Designing a minibinder against a Methanocella arvoryzae cofactor biosynthesis protein

A phenylalanine on a helix is the only aromatic residue in the site considered here, and around it lie glycines, arginines, a methionine and stretches of loop. The site belongs to the dinitrogenase iron-molybdenum cofactor biosynthesis domain-containing protein of Methanocella arvoryzae. None of these binders was made or tested, so all structures and binding effects are predictions.

Target sequence: MRLAVPAINNAGMDAGLHDGFTGCKFAIVVNVDNDRIKKDFEAVPVDEGTDTGRLVFTLKGKGVEAVIVKSLTERERQMIAGTGMQVHVGAVGTVWDAVRSYIDGRLEDRSDLNPCEGHCHG

Starting binder: PSSRGRRELLRRIREILAGPDPEDAVFAALELVFDELSEIDSGLLAEIERIFDEHMRKYGAELPEDVKEFVRSNFNAARKVVEKREAQ

Predicted starting complex, target first:
Amino acid sequence: MRLAVPAINNAGMDAGLHDGFTGCKFAIVVNVDNDRIKKDFEAVPVDEGTDTGRLVFTLKGKGVEAVIVKSLTERERQMIAGTGMQVHVGAVGTVWDAVRSYIDGRLEDRSDLNPCEGHCHG
Amino acid sequence: PSSRGRRELLRRIREILAGPDPEDAVFAALELVFDELSEIDSGLLAEIERIFDEHMRKYGAELPEDVKEFVRSNFNAARKVVEKREAQ
């Protein structure tokens, strides 16, 4: 599973989490295999002013399969999930902590395009 | 939304798509569509999609295929969201 975690700097797995998705300085891309975090990661720099769609397009083009975040807007979630990538929310701490929480099943899976909050259909 | 709100959204989308870089224009216009998606009904979404289709035909040689596929993917996602909302 190839994951992306929006981060505040390029400290890799020690980086703090960006609050959100759009506007991060870096996306840390890491592979998880058999519940183990692979040692190789990529710190993808994100240019100032990069919009949501550009960031989603970039991550998809790098083979990302899931995005791990602290939180995000409904617009961001829909754009990520609309490409077929998973969305997992509720991450805290460092990038390492976020990926650990994903592996341990502690994050909320928000990959649905239309959650039941106010727009649910039957 | 009002008919004035619909016309204003369409005007803003066309204005963004008229920007100098047709690829950047596509991404910027998509962001507006998703930002306003809760206010877009199926009829308006179809009008917006036609506008994007015109743009992608006009600049087809300049737009990479993966960008065009990304746009189509996003409209498929938007349509699912709107259709589920309207099915209530």

The 88-residue binder met the target through its second and fourth helices, both of which touched that phenylalanine, F57. Each round mutated the best design so far, called the current lead.

Round 1 introduced F70D, which was predicted to fall far below the current lead. On the fourth helix, binder F70 had covered target G53, V56, F57 and T83. With aspartate, no reliable complex emerged, probably because a short, charged side chain suited this largely nonpolar patch poorly.

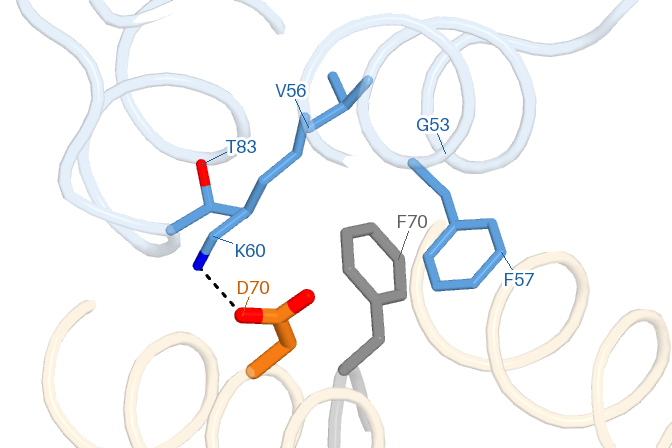
F70D near target G53, V56, F57 and T83, with the old side chain gray, the new one orange and target residues blue. These views use one predicted model apiece and draw its polar contacts as dashes; the text counts only contacts that most of the models share.

Round 2 tried F27I on the second helix, and the takeaway was that predicted binding deteriorated sharply. Isoleucine still reached target G53, R54 and F57, but packing was lost between binder E23 and target R54, and between binder F70 and target G53. The flat ring may have seated its neighbors better than a branched side chain could.

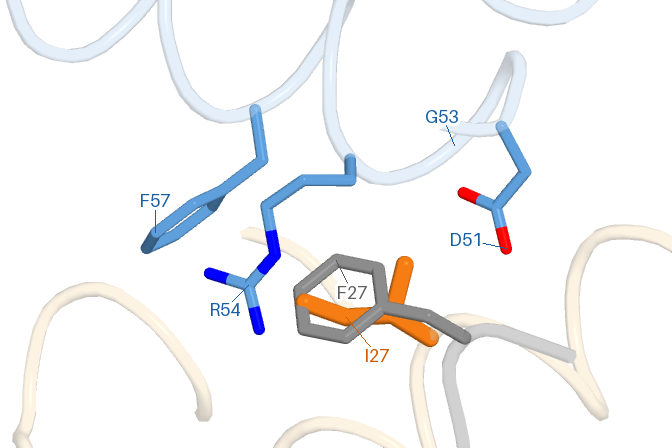
F27I beside target G53, R54 and F57.

In round 3, predicted binding improved after A77Y. On the fourth helix, alanine had touched only target G82, whereas tyrosine also reached Q78, A81 and L113, apparently filling unused space. Binder K84 gained contact with target L113 and traded packing against N114 for a hydrogen bond. This design became the current lead.

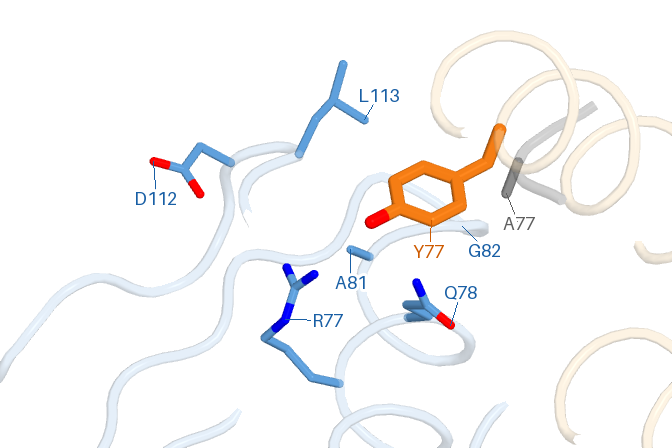
A77Y with target Q78, A81, G82 and L113.

Round 4 paired F34W with F70M, and modeling suggested a large loss of affinity. Binder F34, on the second helix, had rested against target R75, Q78 and M79, and binder F70 against the patch around target F57. The variant could not be placed with confidence. Tryptophan's bulk or the missing ring at position 70 could have been responsible.

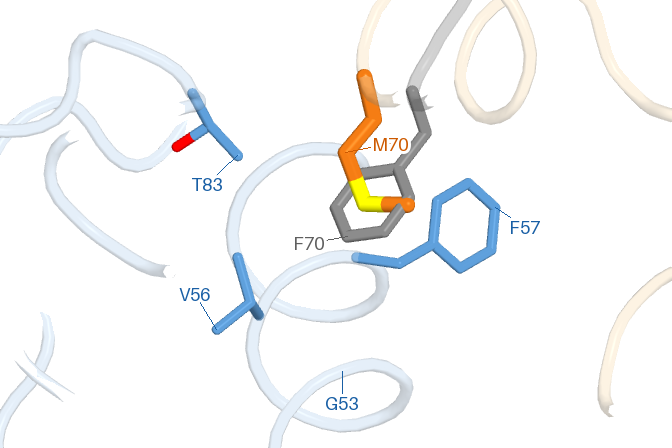
F70M with target G53, V56, F57 and T83.

Following E31Q in round 5, the binder was expected to bind much more weakly. This second-helix glutamate had formed a salt bridge with target R75 while lying near the like-charged D51. Glutamine still touched R75 but lost the bridge, suggesting that the attraction had outweighed any repulsion.

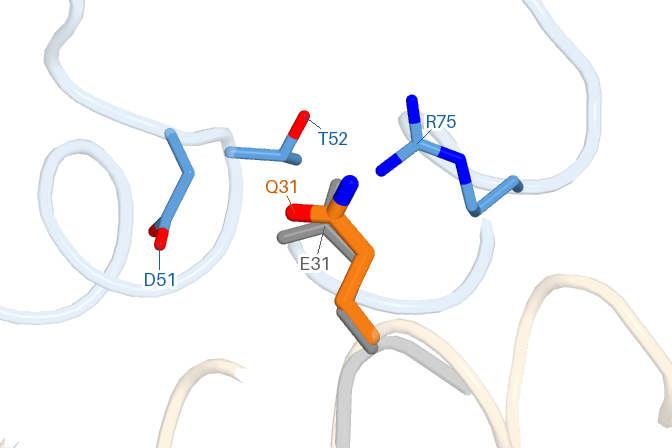
E31Q among target D51, T52 and R75.

Round 6 made A28G, which roughly matched the current lead in predicted binding. Neither residue at this second-helix position touched the target consistently, so the methyl group probably contributed little. Alanine was retained.

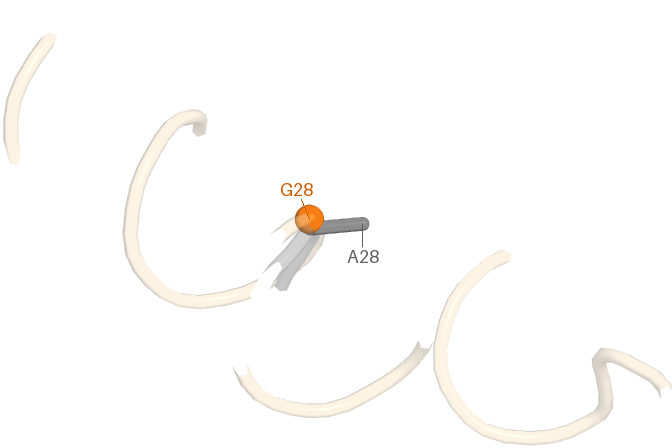
A28G, with no target residue near enough to draw.

For D24E with F27M in round 7, the computed result was much poorer binding. Binder position 24 kept its salt bridge to target R54, but methionine touched only F57, giving up the ring's contacts with G53 and R54. Binder E23 also stopped packing against R54. Together with round 2, this hinted that the ring mattered, although D24E may have shared the blame.

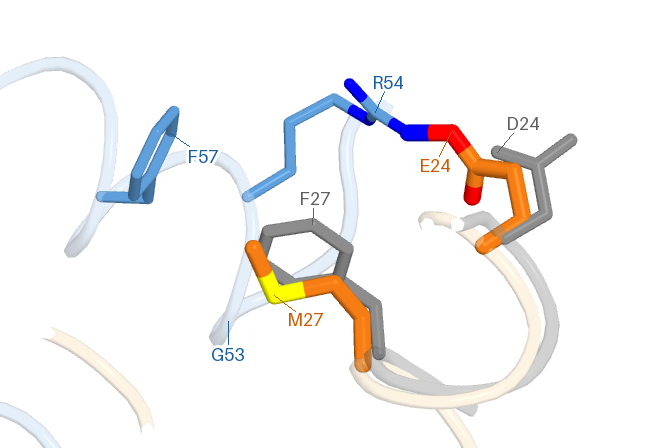
F27M and D24E near target G53, R54 and F57.

In round 8, predicted binding deteriorated greatly after F27P and F70Y. Both original rings had lain against target G53 and F57, and the variant had no dependable bound arrangement. Proline lacks the backbone hydrogen that a helix uses for bonding, making it a plausible cause, but this pair could not establish that.

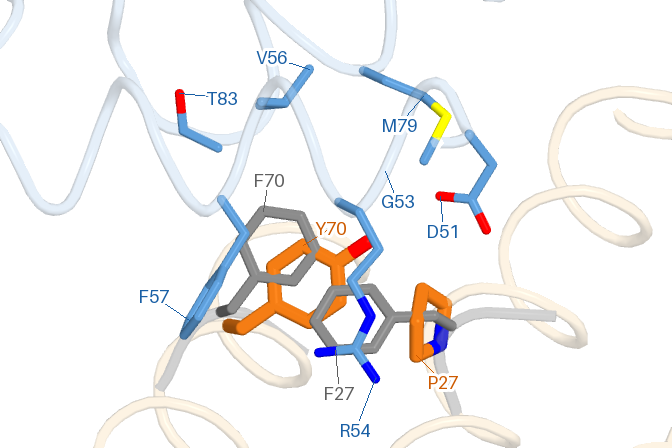
F70Y and F27P laid onto the earlier design's pose, near target G53, R54, V56 and F57.

Modeling of V67A in round 9 indicated that the binder lost much of its affinity. This fourth-helix residue touched target F57 before and after, and binder E31 even gained hydrogen bonds to the backbone of target T52 and G53. The contacts did not explain the loss, though alanine may have covered the ring less fully.

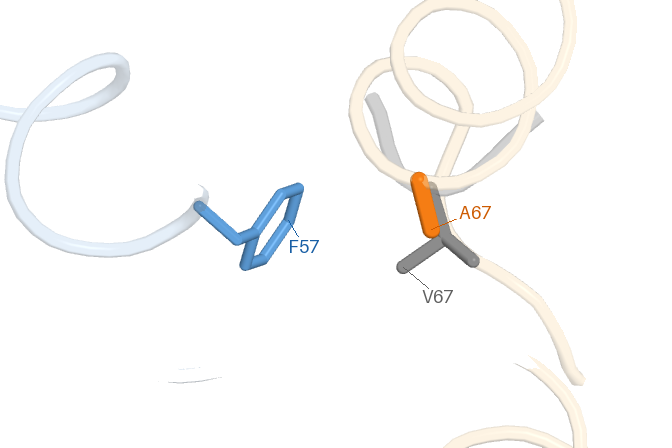
V67A beside target F57.

Following E31D in round 10, the binder was predicted to bind more strongly. Aspartate preserved the salt bridge to target R75, packed against D51 and T52, and hydrogen-bonded to the backbone of T52 and G53. The shorter side chain seemed to position its carboxylate better, despite the nearby charge of D51. E31D joined A77Y in the current lead.

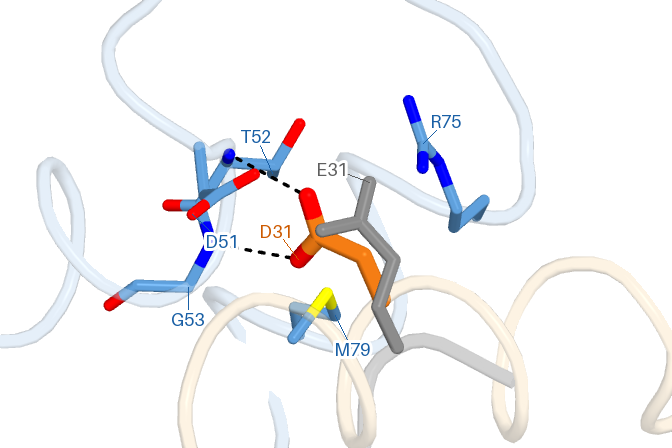
E31D with target D51, T52, G53 and R75.

Round 11 combined F34Y and N74L, which outperformed the current lead in the predictions. Tyrosine kept the ring's contacts with target R75, Q78 and M79. On the fourth helix, asparagine had only grazed target M79, while leucine settled against M79 and G82. Binder D35 lost its salt bridge to target R75, and binder S73 its hydrogen bond to the target G82 backbone. Added packing may have outweighed these losses, but neither mutation could be credited alone. Both were carried forward.

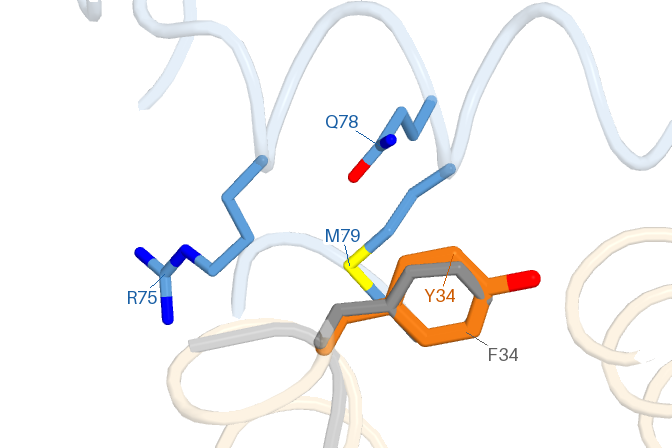
F34Y against target R75, Q78 and M79.

The takeaway from F70Y with Y77W in round 12 was that predicted binding held about steady. Binder Y70 hydrogen-bonded to the target G53 backbone but lost contact with V56. Binder W77 hydrogen-bonded to target Q78 and reached D112, while binder D31 lost its packing against target D51 and its hold on T52. Gains and losses may have canceled, and the current lead stayed.

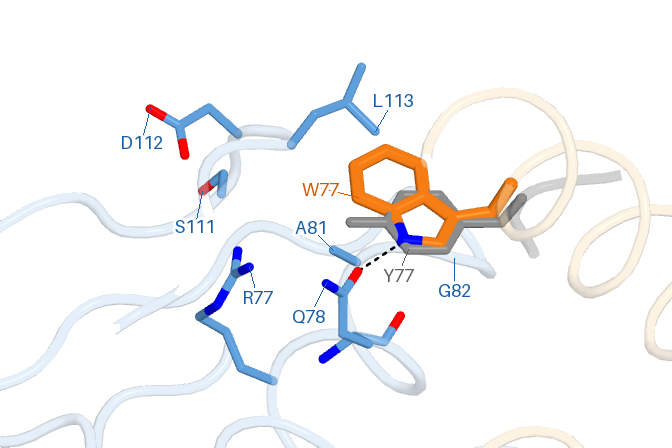
Y77W near target Q78, A81, G82, D112 and L113.

In round 13, computed binding remained comparable after L74K. Lysine still lay against target M79 and exchanged packing on G82 for hydrogen bonds to the backbone of Q78, M79 and A81. Binder F70 lost target T83, and binder Y77 lost target G82 and L113 while gaining P115. Polar bonds apparently offset lost packing, and leucine was kept.

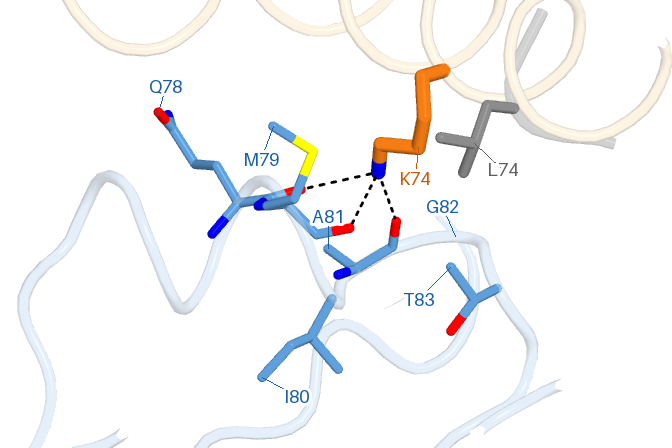
L74K with target Q78, M79, A81 and G82.

Round 14 brought Y34D and V81L, upon which the modeled affinity dropped steeply. Aspartate touched target R75 and M79 and hydrogen-bonded to Q78, but offered much less surface than the ring, and binder D31 stopped packing against target T52. Binder position 81, on the fourth helix, only brushed target Q78 and L113 with either side chain.

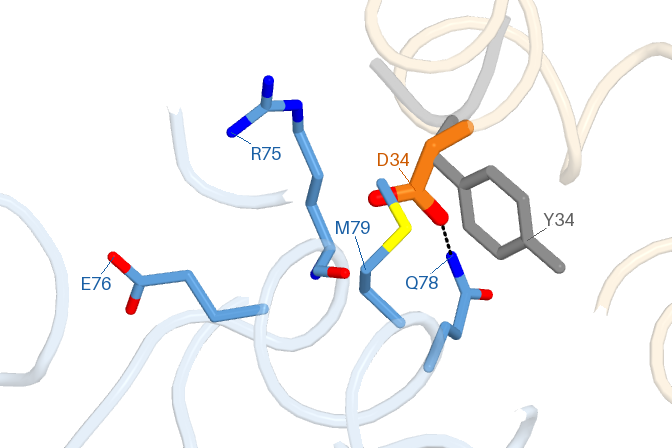
Y34D near target R75, Q78 and M79.

Following D31S and Y34R in round 15, the binder was expected to bind far more weakly. Binder D31 had paired with target R75, and binder Y34 had rested against it. No trustworthy complex was found, plausibly because removing an acid and adding a positive charge made this face a poor partner for an arginine.

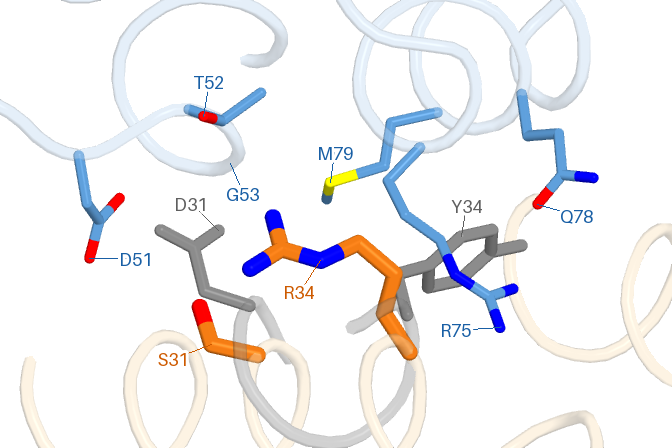
D31S and Y34R among target T52, G53, R75, Q78 and M79.

Round 16 tried V81L alone, which was predicted to stand about level with the current lead. Leucine rested against target Q78, which valine had hardly reached, and binder D35 regained its salt bridge to target R75. The mutation was not kept, but its neutrality pointed to Y34D as the main liability in round 14.

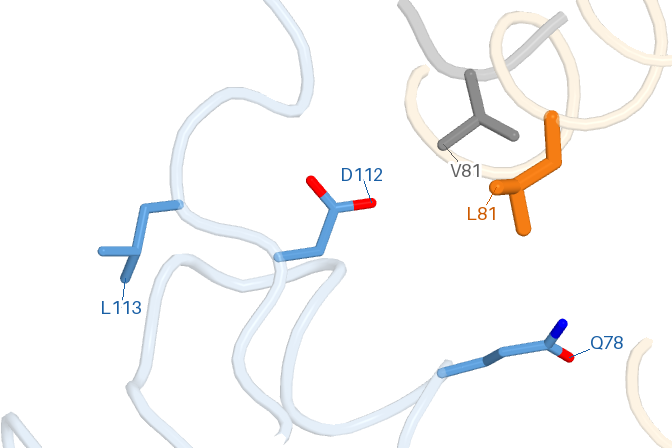
V81L beside target Q78, D112 and L113.

The best design was therefore the one from round 11, carrying E31D, F34Y, N74L and A77Y. Its interface was modeled with confidence, and its predicted binding was far better than that of the starting design.

Final binder: PSSRGRRELLRRIREILAGPDPEDAVFAALDLVYDELSEIDSGLLAEIERIFDEHMRKYGAELPEDVKEFVRSLFNYARKVVEKREAQ

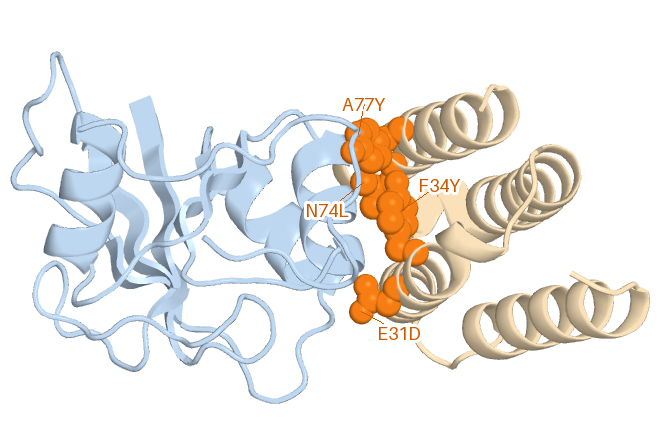
The whole final complex, with the target pale blue, the binder pale orange and side chains that differ from the start as orange spheres.

Overall, the predictions favored nonpolar cover around target G53 and F57, supplied by binder F27, V67 and F70, with tyrosine at 70 tolerated alongside Y77W. Near target R75, they favored an acid at binder position 31, preferably aspartate, and a tyrosine or phenylalanine ring at 34. Toward target G82 and L113, they favored a large aromatic residue at binder position 77, while 74 accepted leucine or lysine against target M79. Binder E23 and D24 supplied salt bridges to target R54, although their charges were never removed, and binder positions 28 and 81 tolerated the small changes tried. The predictions argued against replacing the rings at binder positions 27, 34 and 70 with nonaromatic side chains, shrinking V67, or neutralizing position 31.